# Designing a minibinder against a Roseobacteraceae response regulatory domain

The target was a response regulatory domain-containing protein from Roseobacteraceae.

Target sequence: MTIKILHLDDDPDILEIGRMALELNGVFDILQCMSGSEAVEAAKSFRPHVMLLDMMLPGTTGISVVEDLRRVPGLSQTPVIFMTARVQKDEVEKLMESGAAGVIPKPFDPVTLGGTILDILDQTAGEDTLAQAAGPS

Starting binder sequence: SAAKRRQRRRIAELRAADDGLLRQWEYWERRKKHAGGGELVAIEAEIKEVNRQIMALYRELIAVVRLP

All structures and binding outcomes described here were computed, not measured.

## 1. Tyr58→Thr

Tyr58, in the binder's second helix, lay against target Ile17, Phe108 and Pro110 and hydrogen-bonded to the Phe108 backbone. The variant was predicted to bind far worse than the starting design, which remained the running best. No reliable complex emerged, probably because threonine is too short and polar to cover this hydrophobic patch.

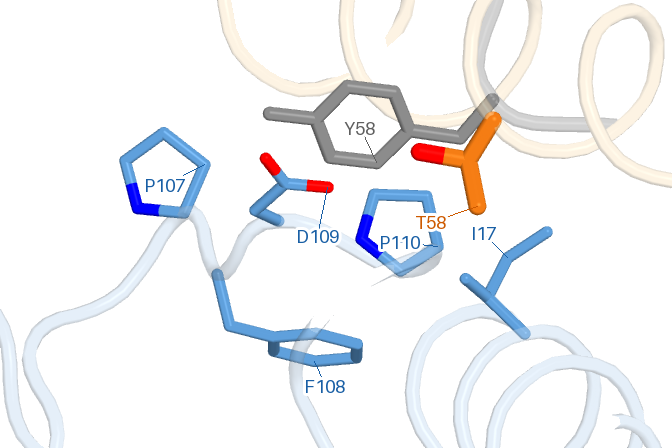
Tyr58→Thr overlaid on the earlier pose near target Ile17, Phe108 and Pro110, with the old side chain gray, the new one orange and target residues blue. The close-ups each come from a single predicted structure, whose polar contacts are dashed; a bond that most other predictions lack is treated as absent in the text.

## 2. Glu26→Tyr, Met55→Trp, Tyr58→Asn, Arg59→Ile

Glu26, in the binder's first helix, formed a salt bridge with target Arg86. In the second helix, Met55 touched target Ile14 and Ile17, Tyr58 covered the hydrophobic patch, and Arg59 paired with target Asp13 and Glu16. This variant underperformed by a wide margin in silico and could not be placed with confidence. Another small polar residue at 58 was a plausible cause, though lost charge pairs or the bulky tryptophan may have contributed.

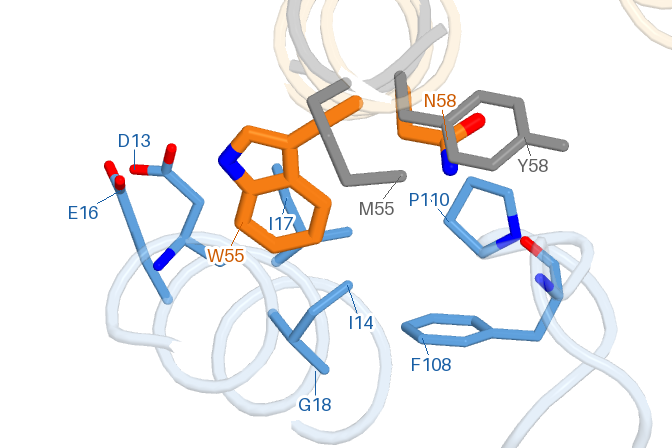
Met55→Trp and Tyr58→Asn overlaid on the earlier pose, near target Ile14, Ile17, Phe108 and Pro110.

## 3. Lys33→Val, Asn51→His

Binder Lys33 only grazed target Gln88, and Asn51, in the second helix, made no lasting contact. The variant was predicted to bind better and became the running best. His51 reached target Ile14, and binder Val65 now met target Leu24, while Val33 stayed clear of the target. The histidine ring may have extended the interface, but neither substitution was tested alone.

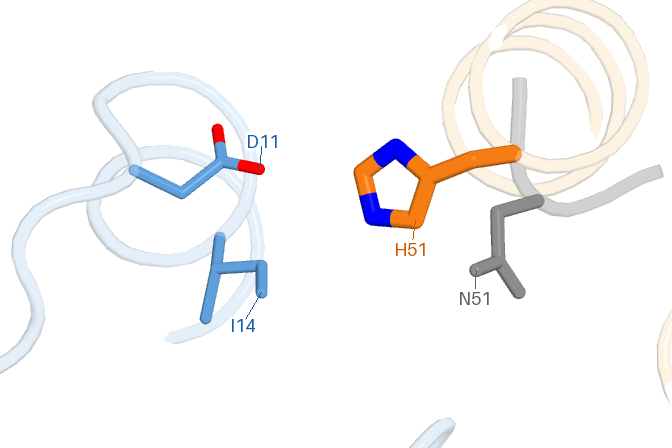
Asn51→His beside target Asp11 and Ile14.

## 4. Arg15→Met, Tyr58→His

Arg15, in the binder's first helix, formed a salt bridge with target Asp109 and touched Val111. Binder Tyr58 still rested on target Ile17, Phe108 and Pro110. Predicted binding was far weaker, with no dependable pose, and the pair was dropped. Histidine is smaller and more polar than tyrosine and may have suited the patch poorly, although methionine also gave up the salt bridge.

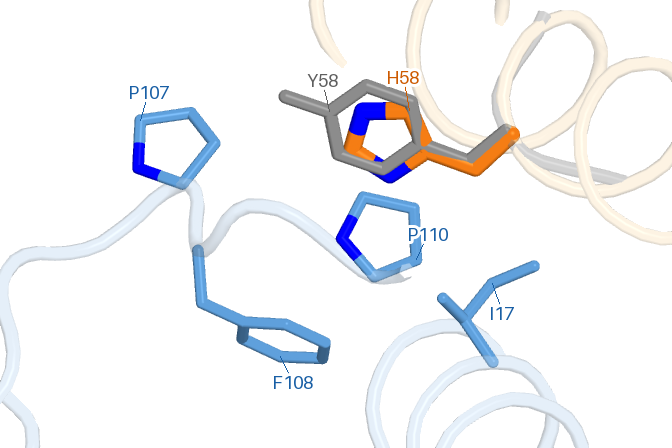
Tyr58→His overlaid on the earlier pose, near target Ile17, Pro107, Phe108 and Pro110.

## 5. Arg15→Tyr, Leu22→Thr

Binder Arg15 paired with target Asp109, while Leu22, further along the same helix, sat against target Pro107. The variant was predicted to bind worse and was set aside. Tyr15 lay against Asp109 and hydrogen-bonded to it, but Thr22 scarcely reached Pro107. Binder His51, Tyr58 and Leu61 gained contacts with target Asp11, Pro107 and Pro110, respectively. These may not have made up for losing leucine's nonpolar cover of the proline ring.

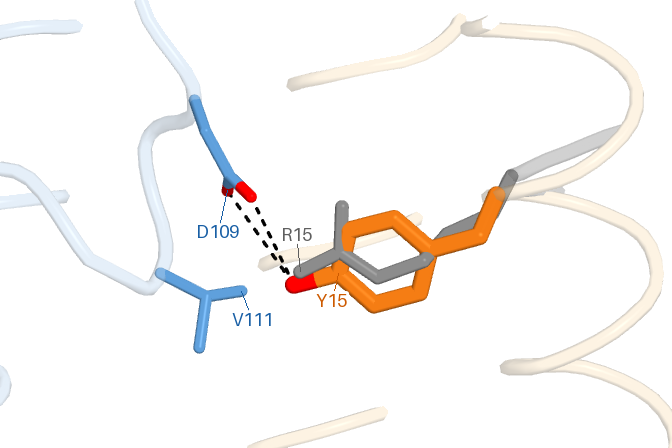
Arg15→Tyr beside target Asp109 and Val111.

## 6. Arg66→Lys

Near the binder's C terminus, Arg66 formed a salt bridge with target Glu23. The variant performed about the same in silico, so the running best stood. Lys66 leaned on target Leu24 instead, suggesting that the salt bridge was dispensable or that the new contact offset its loss.

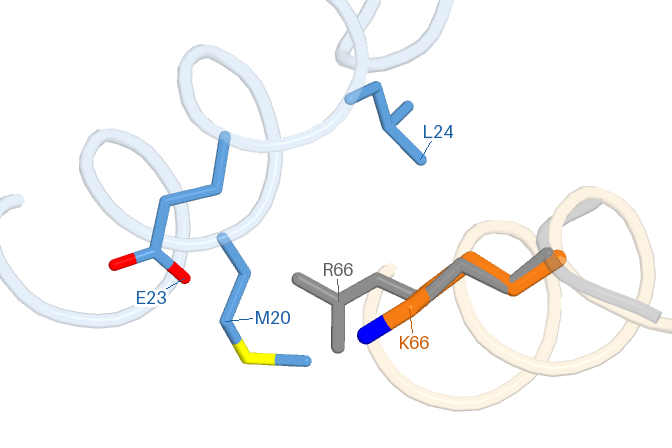
Arg66→Lys near target Met20, Glu23 and Leu24.

## 7. Arg15→Tyr, Arg66→Lys

This variant replaced the binder arginines that paired with target Asp109 and Glu23. It was predicted to bind more tightly and became the running best. Tyr15 again lay against Asp109 with a hydrogen bond, and Lys66 touched target Leu24. Binder Leu61 gained target Pro110, while Met55 lost target Ile17.

Since Lys66 alone had changed little, tyrosine probably supplied the gain, at least alongside lysine, by offering both a ring surface and a hydrogen bond. That also made Thr22 the likelier liability in variant 5.

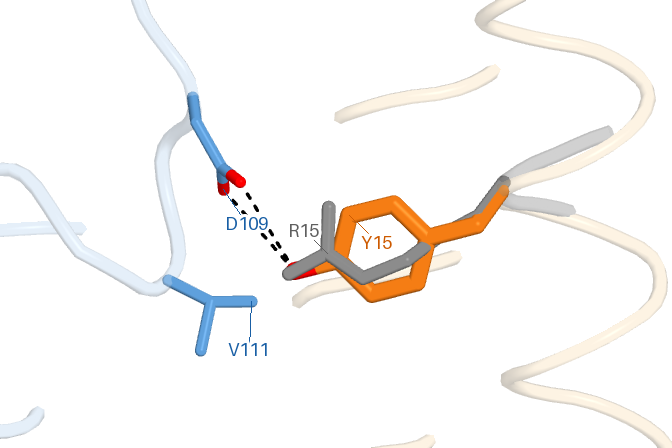
Arg15→Tyr with target Asp109 and Val111.

## 8. Trp25→Leu, Glu29→Tyr, Val33→Glu, Ile43→Ala

In the running best, first-helix Trp25 touched target Ala85, while binder Glu29, Val33 and Ile43 had no persistent contacts. The variant outperformed it in silico, and all four substitutions were carried forward. Leu25 settled against target Pro107, Tyr29 brushed Ala85, and Glu33 and Ala43 remained off the interface. Leucine may have fitted the proline-bearing loop more comfortably than tryptophan, but no single substitution could be credited.

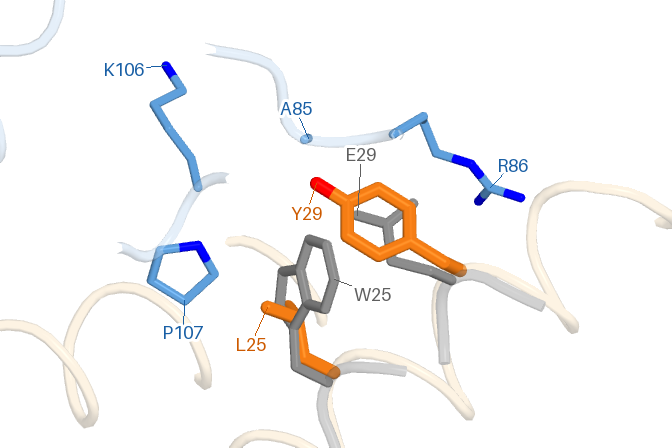
Trp25→Leu and Glu29→Tyr near target Ala85, Arg86, Lys106 and Pro107.

## 9. Tyr58→Leu

Binder Tyr58 now spanned target Ile17, Pro107, Phe108 and Pro110. With leucine in its place, the design was predicted to bind better and became the running best.

The binder shifted on the target, and Leu58 lay against Ile17, Met20 and Pro110. Binder Tyr15 moved from target Asp109 to Val111, and Ile54 left target Pro107. Binder Asp18 met target Pro110, at the price of approaching the like-charged Asp109. Unlike threonine, asparagine or histidine, leucine is wholly nonpolar, and its compact shape probably let the helix settle into a better fit.

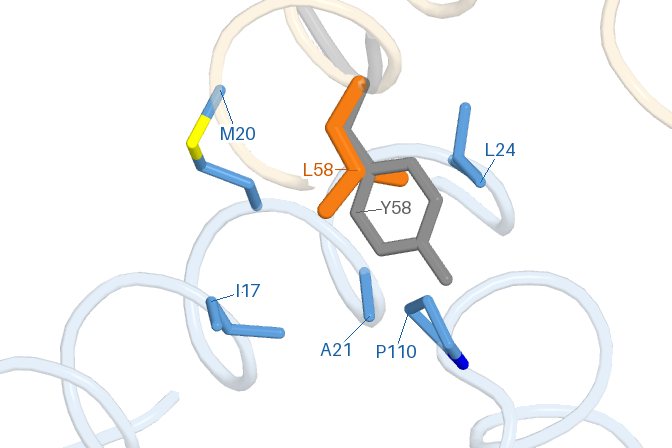
Tyr58→Leu, with the old binder overlaid on the new pose, near target Ile17, Met20 and Pro110.

## 10. Lys48→His, His51→Lys, Met55→Asn, Arg59→Leu

In the shifted pose, binder Lys48 formed a salt bridge with target Asp13, and His51 hydrogen-bonded to Asp13 while touching Ile17. Binder Met55 stretched across target Asp13, Glu16, Ile17 and Met20, and Arg59 skimmed Met20. The variant was predicted to bind much more weakly and was discarded. It gave no credible complex, perhaps because both partners of Asp13 and the methionine's hydrophobic reach were changed at once.

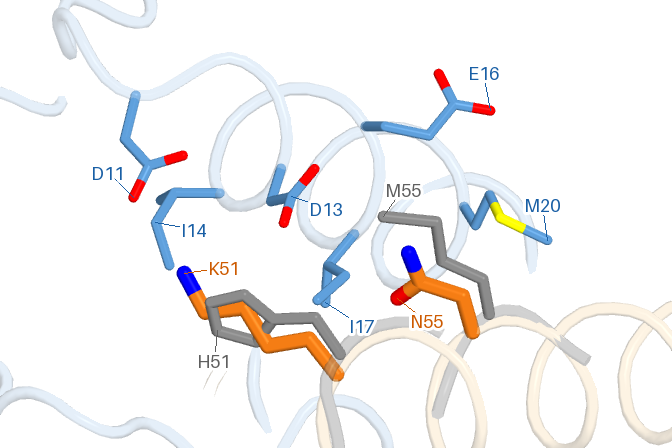
Met55→Asn and His51→Lys overlaid on the earlier pose, near target Asp13, Glu16, Ile17 and Met20.

## 11. Leu22→Phe, Glu26→Arg, Glu33→Asp, Ile54→Leu

Binder Leu22 touched target Pro107 and Asp109, Glu26 touched Pro107, Glu33 grazed Arg86, and Ile54 met Ile17 and Pro110. Predicted binding was essentially unchanged, and the running best was retained. Phe22 added target Phe108, Arg26 and Leu54 kept their predecessors' partners, and Asp33 lost contact. Binder Asp18 and Met55 let go of target Pro110 and Asp13, respectively. Positions 22 and 54 seemed to tolerate other sizeable hydrophobic residues, although opposing effects could have cancelled.

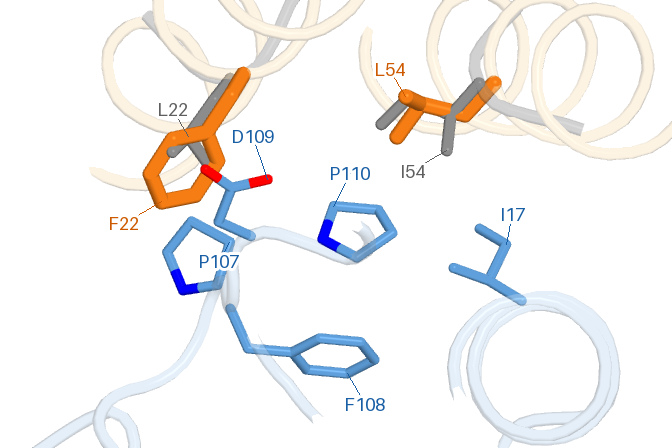
Leu22→Phe and Ile54→Leu near target Ile17, Pro107, Phe108 and Pro110.

## 12. His51→Leu, Leu58→Ile

Binder His51 hydrogen-bonded to target Asp13, and Leu58 contacted target Ile17, Met20 and Pro110. The variant badly underperformed the running best in silico and was not kept. Leu51 touched target Asp13, Ile14 and Ile17 but could not form the hydrogen bond. Ile58 lost Ile17, while binder Leu22 gained Pro110. Either the missing polar bond or isoleucine's branching close to the backbone could have been responsible.

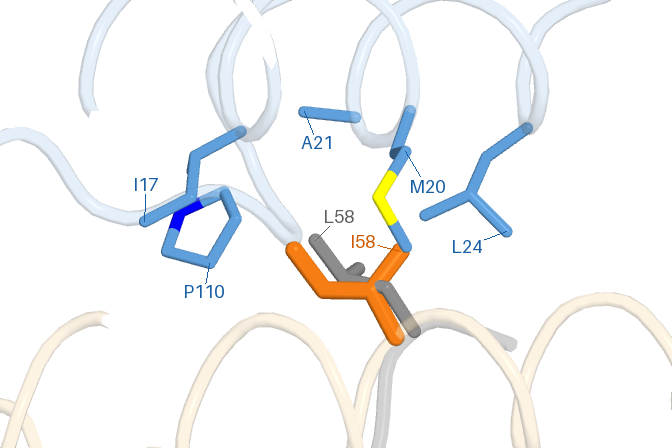
Leu58→Ile near target Ile17, Met20 and Pro110.

## 13. Glu26→Asp, Glu33→Ser, His51→Tyr, Leu58→Ile

Binder Glu26 rested on target Pro107 and Glu33 lightly touched Arg86, while His51 held Asp13 and Leu58 filled the hydrophobic patch. The variant was predicted to bind far worse, leaving the running best in place.

Asp26 hardly reached Pro107, Ser33 made no contact, and Tyr51 met target Ile14 and Ile17 without bonding to Asp13. Binder Asp18, Met55 and Ile62 each lost contact with a target partner. Ile58 kept all of leucine's partners, so the contacts did not single it out. As in variant 12, its effect could not be separated from the loss of His51.

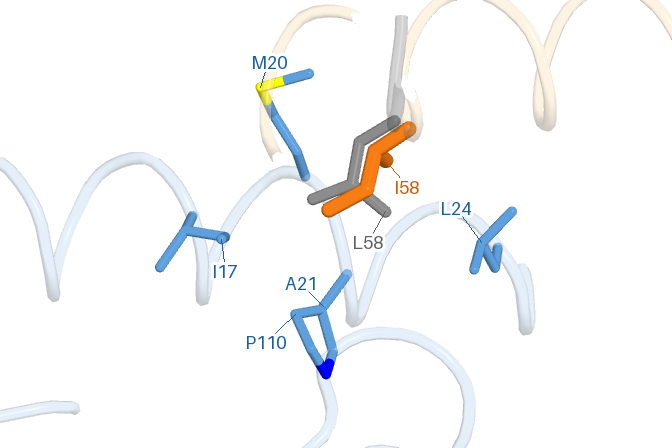
Leu58→Ile among target Ile17, Met20, Leu24 and Pro110.

## 14. Asp18→Glu

Asp18, in the binder's first helix, touched target Pro110 and Val111 and sat near the negatively charged Asp109. This variant was predicted to bind more weakly and was dropped. Glu18 stayed near Asp109 and Val111 but lost Pro110, and binder Met55 lost target Asp13. The longer side chain apparently sacrificed packing without relieving the repulsion.

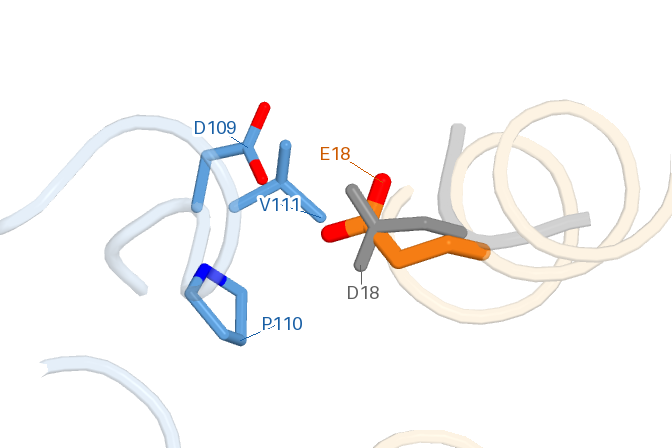
Asp18→Glu beside target Asp109, Pro110 and Val111.

## 15. Arg59→Lys

Binder Arg59 made only glancing contact with target Met20. The variant was on a par with the running best in silico and was not adopted. Lys59 touched Met20 just as lightly, as might be expected for a charge-preserving substitution at the edge of the interface.

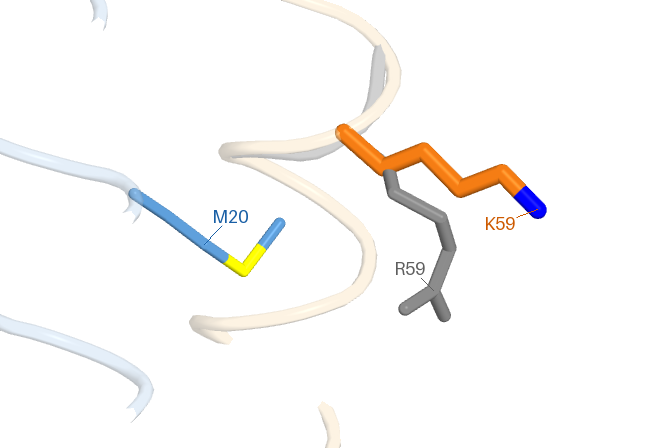
Arg59→Lys near target Met20.

## 16. Glu33→Met, Lys48→Glu, His51→Tyr, Leu58→Ala

Binder Glu33 grazed target Arg86, Lys48 and His51 both engaged target Asp13, and Leu58 occupied the hydrophobic patch. Predicted binding was far worse, no trustworthy pose was found, and the running best stood. Glu48 would put a negative charge beside Asp13, Tyr51 had already failed to bond there, and alanine would leave the patch underfilled. Any of these could have contributed.

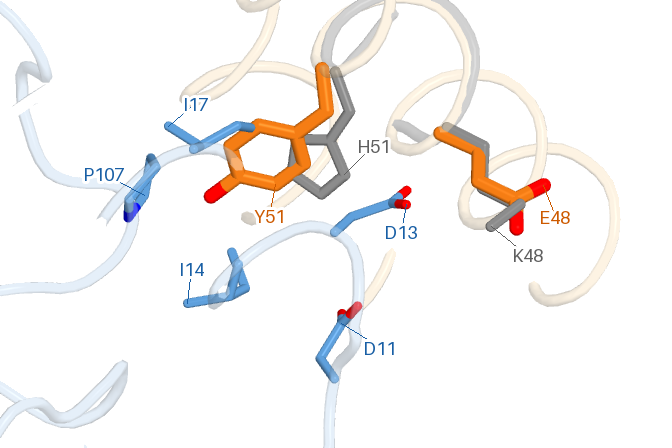
His51→Tyr and Lys48→Glu overlaid on the earlier pose, near target Asp11, Asp13, Ile14 and Ile17.

## 17. Tyr29→His

Since the pose shift, binder Tyr29 had lain against target Lys106 and Pro107. The variant underperformed in silico, so tyrosine stayed. His29 kept Pro107 but lost Lys106, suggesting that the larger ring was needed to span both loop residues.

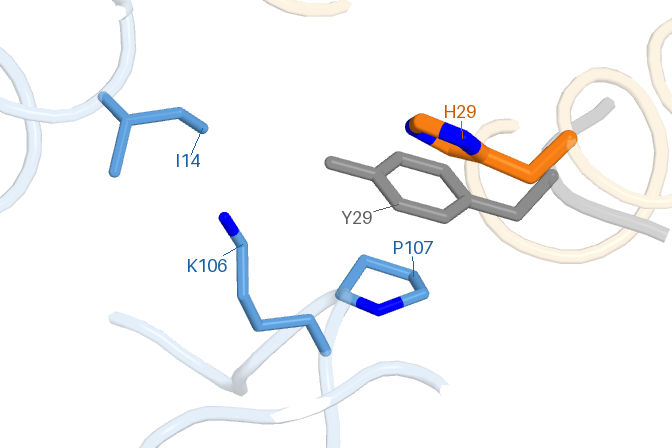
Tyr29→His near target Ile14, Lys106 and Pro107.

## 18. Leu58→Val, Ile62→Val

Binder Leu58 contacted target Ile17, Met20 and Pro110, and Ile62, a helical turn later, contacted target Met20, Glu23 and Leu24. The variant was predicted to bind much more weakly, yielded no convincing complex and was not kept. Shortening both side chains probably left the hydrophobic center of the interface poorly filled.

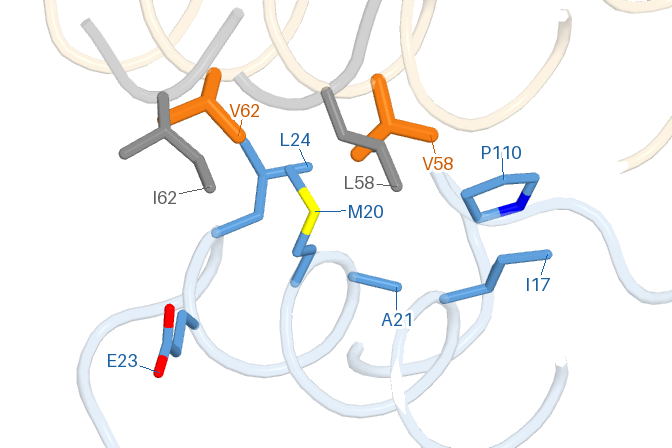
Leu58→Val and Ile62→Val near target Ile17, Met20, Leu24 and Pro110.

## The best design and what the target wants

Variant 9 was the best overall, with a confidently modelled interface and far better predicted binding than the start. It carried Arg15→Tyr, Trp25→Leu, Glu29→Tyr, Lys33→Glu, Ile43→Ala, Asn51→His, Tyr58→Leu and Arg66→Lys.

Final binder sequence: SAAKRRQRRRIAELYAADDGLLRQLEYWYRRKEHAGGGELVAAEAEIKEVHRQIMALLRELIAVVKLP

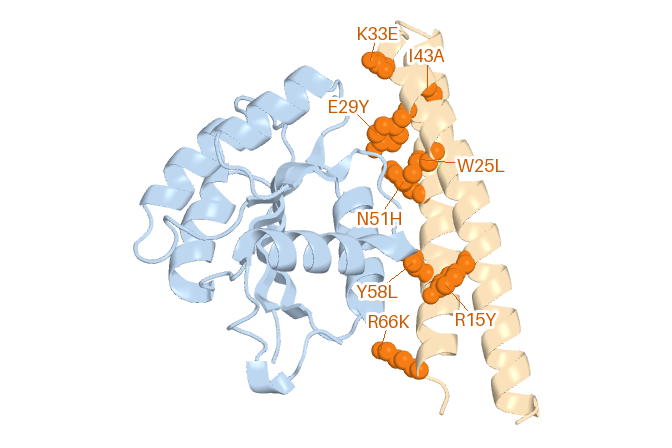
The final complex, with the target pale blue, the binder pale orange and side chains that differ from the start as orange spheres.

The predictions favored a well-filled hydrophobic center, with binder Ile54, Met55, Leu58, Leu61 and Ile62 covering target Ile17, Met20, Leu24 and Pro110. Leucine was preferred at 58 and tyrosine was workable. Every variant with a small, polar or beta-branched residue there fared far worse in silico, though only threonine was tested alone.

Along the target's Lys106–Val111 stretch, the predictions favored substantial nonpolar or aromatic side chains on the binder's first helix: tyrosine at 15 and 29, leucine or phenylalanine at 22, and leucine at 25. Aspartate was preferred to glutamate at 18.

At the acidic edges, the favored design paired binder Lys48 and His51 with target Asp13, and Lys66 with target Glu23. Arginine and lysine looked interchangeable at 59 and, as a lone substitution, at 66. The predictions argued against shrinking the central side chains or those facing target Pro107 and, more tentatively, against removing the binder's polar partners for target Asp13.